The target was a bacterial CBS domain-containing protein.

Target sequence: MLLRKRVWDIMREEYASVDEDTSLAEAVQAMHDLRARQPDTNFILVFTRDGRFLGILSMWNLIQGMGPCLLKEPEPEDREVDWDKAFGTACRGCAQMRISEWVQTDVPVLKANDPLARGLEVLLDYRRGRAVVEEGGRIIGVVTVADLFREISRALA

Starting nanobody, numbered sequentially rather than by an antibody scheme: EVQLVESGGGLVQAGGSLRLSCAASGSITNDDIMRWYRQAPGKQRELVASIIGEDLIKYVDSVKGRFTISRDNAENTLYLQMNSLKPEDTAVYYCWDMRTLGPVLVYWGQGTQVTVSS

Predicted starting complex, target first:
Amino acid sequence: MLLRKRVWDIMREEYASVDEDTSLAEAVQAMHDLRARQPDTNFILVFTRDGRFLGILSMWNLIQGMGPCLLKEPEPEDREVDWDKAFGTACRGCAQMRISEWVQTDVPVLKANDPLARGLEVLLDYRRGRAVVEEGGRIIGVVTVADLFREISRALA
Amino acid sequence: EVQLVESGGGLVQAGGSLRLSCAASGSITNDDIMRWYRQAPGKQRELVASIIGEDLIKYVDSVKGRFTISRDNAENTLYLQMNSLKPEDTAVYYCWDMRTLGPVLVYWGQGTQVTVSS
């Protein structure tokens, strides 16, 4: 029964994080390394350099950060563009950008002792696939739609 | 709780070298982001060098080619080799560590003074 479980019972305590001084290239590498260990995870947390939570970066946010550079049209004078080379050059150019502009700051926050039903309500209201779990001013875990779906599936079995 | 203690600073003539060390009281792993920051008198603290894992290394442009960041996880130590030092490198240098898996914990060292005379 969802009413008997708390956020603590289902939250993930393993998540990956970077900080506000992280570049786009560094964040992409951190996401790559995270996914080597947790293939079903598609976001990382972002903190200030002093450890305060700022928000998250999803794989989509990282792609958005690269978008302006990757979608820049070639110079009109040269129609025979080597698209593979142009893409590689654009990626390296965008890699120096800071991540702060692309951090998603509107992230739902739960308490470890919240009922699991509260977690569902919060994710539905915010139309987000994830929330962070906060205790004593610190992030102690994350909750995803996949985690909630797993609990619903178990309850219906 | 991790404590970070820097050492190896001091007074050196321009063109000289210093090696900074940052000893961590707890285990560090490739999942830690580790950095050196510096703060010159009257200026804001700035990033100098960053290392994530074994291979993702970044330097601020002004030290690129002169400074080398490295880490020894077995000894729980972060290093900064500083060559071809310039007077503008004069600052307090701070070690910084962030554990990225599980609860995020950020630690600052106390700093070590580097003074480069002309």

All structures and outcomes described here were predicted by computation, and none was measured in an assay.

## Trial 1: I33L+T100W

When I33L+T100W was applied to the starting design, the initial reference, binding was predicted to weaken. Binder Ile33 had rested against target Val18, while binder Thr100 had shared a backbone hydrogen bond with target Ser17. The variant could not be placed reliably on the target. The bulky tryptophan may have disturbed that backbone pairing, but its effect could not be separated from that of I33L. Both edits were dropped.

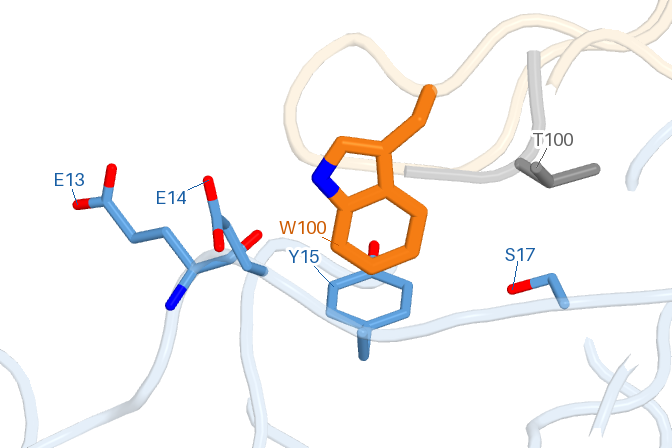
T100W overlaid on the reference pose, with the old side chain in gray, the new one in orange and target Glu13, Glu14, Tyr15 and Ser17 in blue. Each close-up shows one of several predicted models, with close polar atoms joined by dashes; the text counts only contacts that most of the models share.

## Trial 2: K58N+T100N

Predicted engagement of the target by the K58N+T100N variant intensified. In the binder's CDR2, Lys58 had only grazed target Asp21, Ser23 and Glu26, whereas the shorter Asn58 hydrogen-bonded to target Gln96. In CDR3, Asn100 preserved the threonine's contacts with target Ser17. The new hydrogen bond was a plausible source of the gain, although neither edit was tested alone. This variant became the reference.

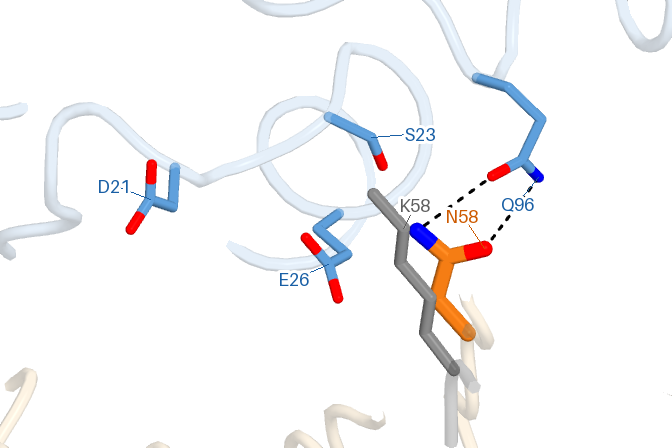
K58N beside target Asp21, Ser23, Glu26 and Gln96.

## Trial 3: I52F

In the I52F variant, modelled recognition of the target was better. Binder Ile52 had packed against target Glu26, and the phenylalanine extended along the same helix to Gln29 and Ala30. Binder Arg35 also gained a salt bridge to Glu26. Broader coverage of the helix apparently outweighed the loss of contacts from binder Asp31 and Ile33 to target Arg37 and Val18, respectively. The edit was carried forward.

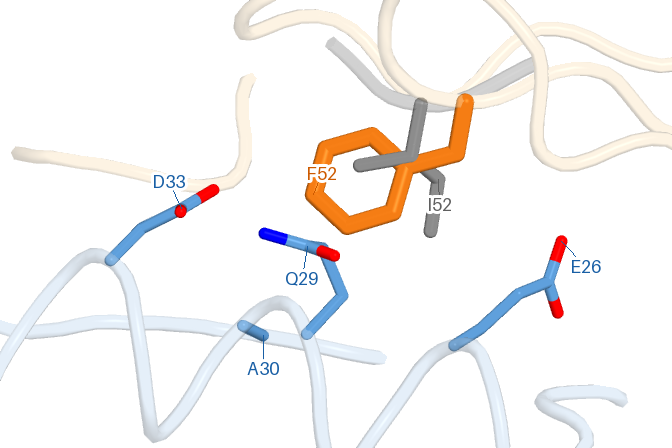
I52F beside target Glu26, Gln29, Ala30 and Asp33.

## Trial 4: V104S

The V104S variant was expected to keep roughly the affinity of the reference. Val104, in CDR3, had lain against target Ser17 and Phe47, with a backbone hydrogen bond to Tyr15. Serine retained only the Phe47 contact, while binder Ile33 returned to target Val18. The position thus seemed to tolerate a small polar side chain, but without a gain the valine stayed.

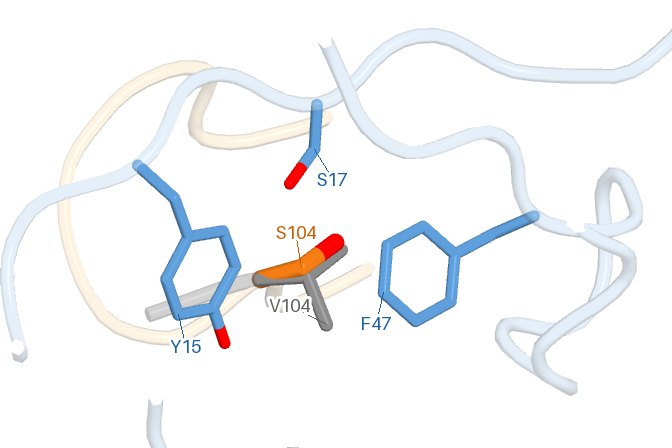
V104S near target Tyr15, Ser17 and Phe47.

## Trial 5: N58T+W96D+G102K

The N58T+W96D+G102K variant was predicted to be a far weaker binder than the reference. Binder Trp96 had packed against target Asp19 and Arg49. Aspartate formed a salt bridge with Arg49, but gave up that packing and brought a like charge close to Asp19. Binder Thr58 lacked the asparagine's hydrogen bonds to target Ser23 and Gln96, and the backbone bond at binder position 102 shifted from target Tyr15 to Ser17. Exchanging a broad ring for an acid was probably costly, though any of the edits could have contributed. None was kept.

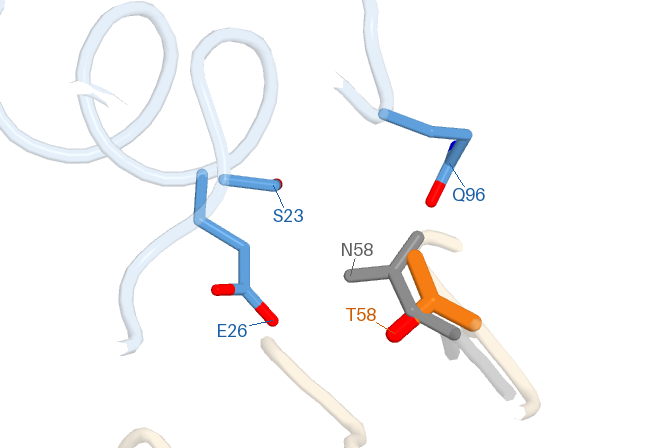
N58T with target Ser23, Glu26 and Gln96.

## Trial 6: R35G+V104I

When R35G+V104I was applied, computed binding weakened greatly. Arg35, in CDR1, had formed salt bridges with target Asp19 and Glu26, packed against Asp21 and hydrogen-bonded to Thr22. No dependable complex emerged for the variant. Removing the positive charge from this acidic patch seemed a likelier cause than slightly enlarging binder Val104 beside target Phe47, but the edits were not separated. The reference was unchanged.

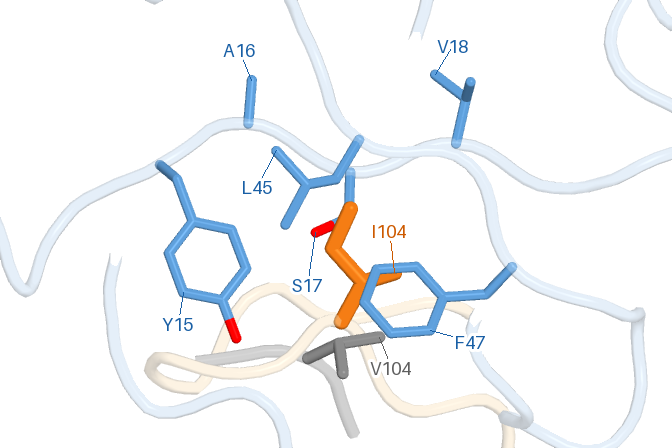
V104I overlaid on the reference pose, among target residues including Tyr15, Ser17 and Phe47.

## Trial 7: M98F+P103G

Engagement of the target by the M98F+P103G variant strengthened in the prediction. Binder Phe98 met the same target residues as the methionine, namely Ser17, Val18, Asp19 and Phe47, and Gly103 stayed as marginal as the proline. Nearby, binder Asn100 lost its backbone pairing with target Ser17 and gained contacts with Tyr15. A rigid ring may have filled the site better, or glycine may have allowed CDR3 to settle differently. Both edits entered the reference.

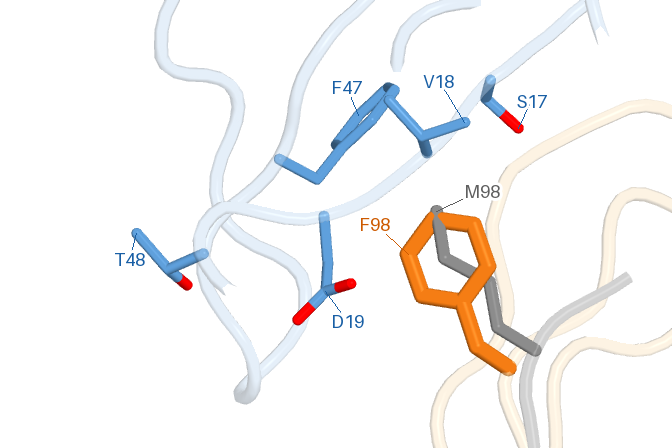
M98F among target Ser17, Val18, Asp19, Phe47 and Thr48.

## Trial 8: D31S+I57T+N58D

In the D31S+I57T+N58D variant, predicted recognition of the target improved. Binder Asp58 kept the hydrogen bond to target Gln96, gave up that to Glu26 and formed a salt bridge with Arg98. D31S removed a negative charge from the vicinity of target Asp33, and neither Ser31 nor Thr57 of the binder made lasting contact. Better charge matching at either site could have explained the gain. All three edits were retained.

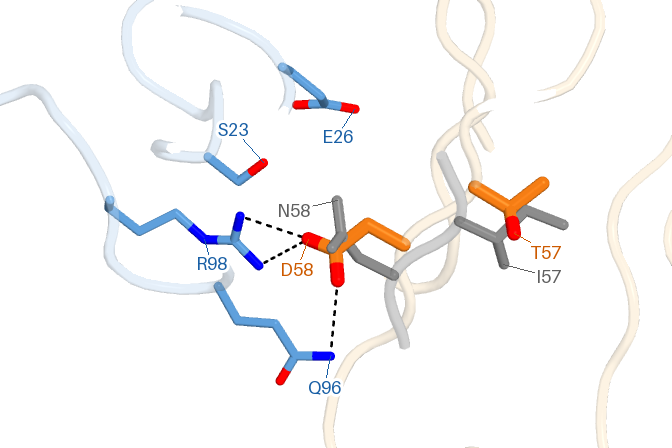
N58D and I57T with target Ser23, Glu26, Gln96 and Arg98.

## Trial 9: V104P+V106A

The V104P+V106A variant was expected to lose affinity for the target. Binder Pro104 no longer leaned on target Phe47, a contact that even serine had preserved. Binder Ala106 still reached target Asp50 but, unlike valine, missed Gly51. Binder Asn100 also lost its hold on target Tyr15 and Ser17, suggesting that the constrained proline or the reduced packing had unsettled CDR3. The edits were discarded.

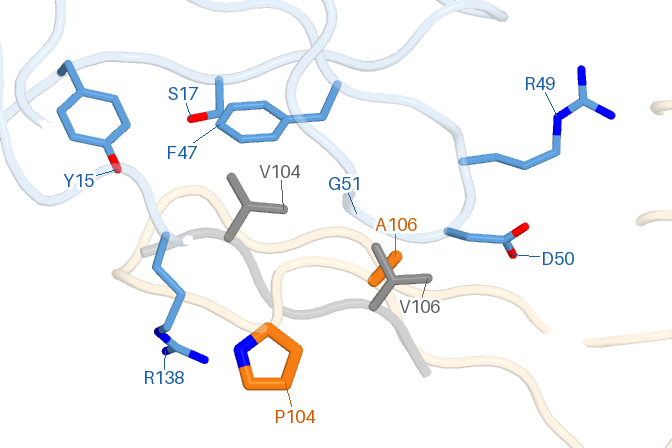
V104P and V106A near target residues including Phe47, Asp50, Gly51 and Arg138.

## Trial 10: T29S

The T29S variant was essentially no different from the reference in predicted binding. Neither threonine nor serine at this CDR1 position made persistent contact with the target, so removing a methyl group presumably changed little at the interface. The reference kept Thr29.

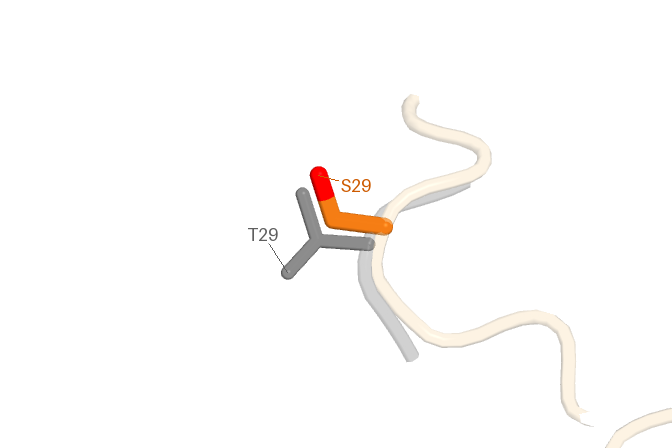
T29S, with no target residue near enough to be drawn.

## Trial 11: N100I+V106N

When N100I+V106N was applied, binding was predicted to weaken sharply. Binder Ile100 paired with the backbone of target Ser17 and touched Ala30, but lacked the asparagine's polar side chain and its packing against Tyr15. Binder Asn106 traded the valine's packing against target Asp50 and Gly51 for a hydrogen bond to the Arg49 backbone. Salt bridges from binder Arg35 to target Asp21 and from binder Asp58 to target Arg98 also disappeared, hinting at a disturbance beyond CDR3. Neither edit was adopted.

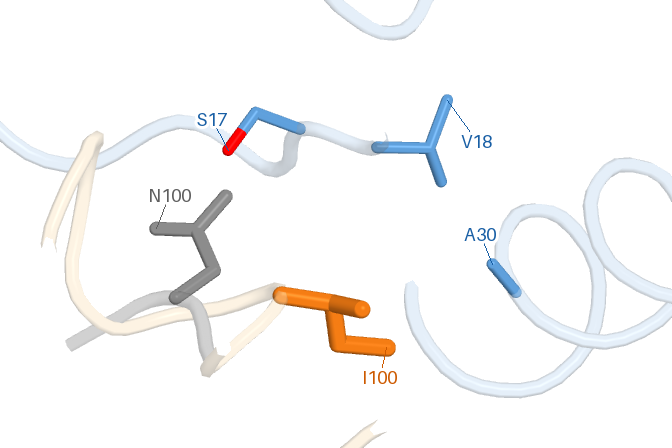
N100I near target Ser17, Val18 and Ala30, with the reference binder overlaid on the variant's pose.

## Trial 12: R35T+S50I

Modelled engagement of the target by the R35T+S50I variant waned severely. Binder Arg35 had by now bridged to target Asp19, Asp21 and Glu26, and binder Ser50 had hydrogen-bonded to Glu26. Threonine carried no charge and isoleucine no hydroxyl, so the acidic patch was probably left without suitable partners. As in the earlier trial that replaced Arg35, no trustworthy binding orientation was found. The reference stood.

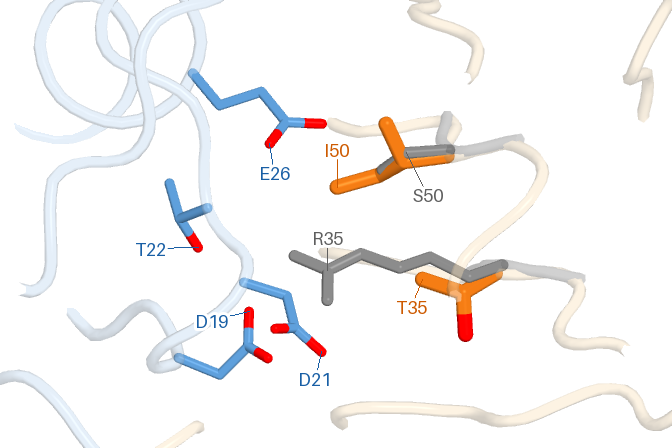
R35T and S50I overlaid on the reference pose, beside target Asp19, Asp21, Thr22 and Glu26.

## Trial 13: D58N+L105S+V106I

In the D58N+L105S+V106I variant, computed recognition of the target was poorer. Binder Asn58 still hydrogen-bonded to target Gln96 but could not form the salt bridge with Arg98. Binder position 105 remained peripheral, and Ile106 added packing against target Arg49, while the backbones of binder Leu101 and Gly102 lost their bonds to target Arg138. The result was consistent with a useful charge at position 58, without isolating it. The edits were set aside.

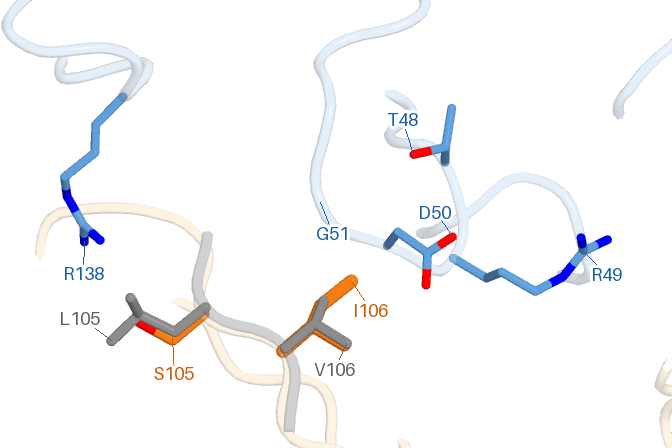
V106I and L105S with target Thr48, Arg49, Asp50, Gly51 and Arg138.

## Trial 14: F52R+L101E+G102H

The F52R+L101E+G102H variant was predicted to lose affinity. Binder Arg52 formed a salt bridge with target Asp33 but abandoned the ring's packing along Glu26, Gln29 and Ala30, and binder Ser50 and Leu56 also lost their contacts with this helix. Binder Glu101 and His102 preserved the backbone bonds to target Arg138. The lost helix contacts therefore seemed the likelier cause, and the variant was not carried forward.

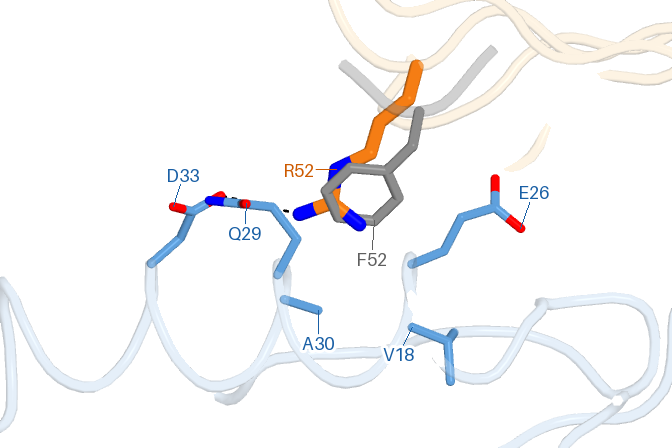
F52R beside target Val18, Glu26, Gln29, Ala30 and Asp33.

## Trial 15: F98S

The F98S variant was, by prediction, a much weaker binder than the reference. Binder Phe98 had covered target Ser17, Val18, Asp19 and Phe47, whereas serine held no stable contact. Because this edit stood alone, the loss could be assigned to position 98, which appeared to need the nonpolar bulk that both methionine and phenylalanine had supplied. Phe98 was retained.

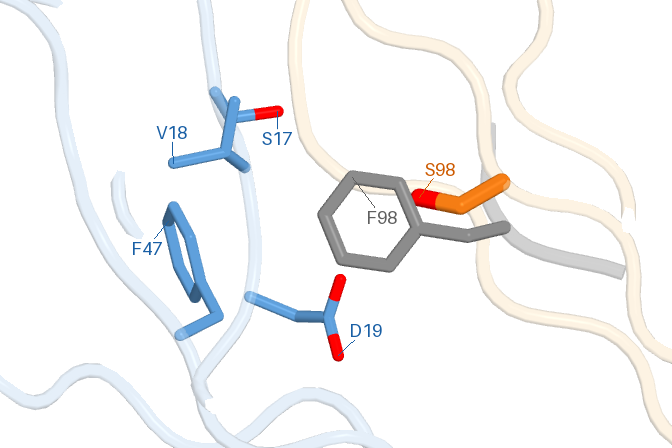
F98S with target Ser17, Val18, Asp19 and Phe47.

## What the predictions favored

The best design was that of trial 8, which carried D31S+I52F+I57T+K58D+M98F+T100N+P103G. Its interface was modelled with confidence, and its predicted binding was far better than that of the starting nanobody.

Final sequence: EVQLVESGGGLVQAGGSLRLSCAASGSITNSDIMRWYRQAPGKQRELVASIFGEDLTDYVDSVKGRFTISRDNAENTLYLQMNSLKPEDTAVYYCWDFRNLGGVLVYWGQGTQVTVSS

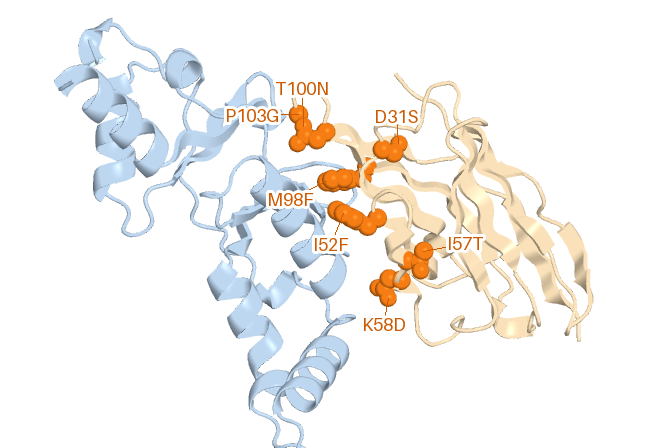
The final complex, with the target in pale blue, the binder in pale orange and side chains that differ from the start as orange spheres.

The predictions favored a binder that combined matched charges with broad nonpolar packing. Binder Arg35, supported by the hydroxyls of Tyr37 and Ser50, complemented the acidic patch of target Asp19, Asp21 and Glu26, while an aspartate at binder position 58 suited target Gln96 and Arg98. Single edits gave the clearest support to phenylalanine at position 52, along the target helix, and to a large nonpolar side chain at position 98, against target Val18 and Phe47. Binder Trp96, Val106 and Trp108 covered the target loop from Arg49 to Gly51, and a small polar residue at position 100 sat well beside target Ser17.

Serine was tolerated at binder positions 29 and 104. The predictions disfavored shrinking Phe98 to serine and, on the less certain evidence of combined edits, removing Arg35, placing arginine at 52 or aspartate at 96, and introducing a bulky nonpolar residue at 100 or proline at 104. Variants that gained a salt bridge at the expense of aromatic packing were predicted to bind less well.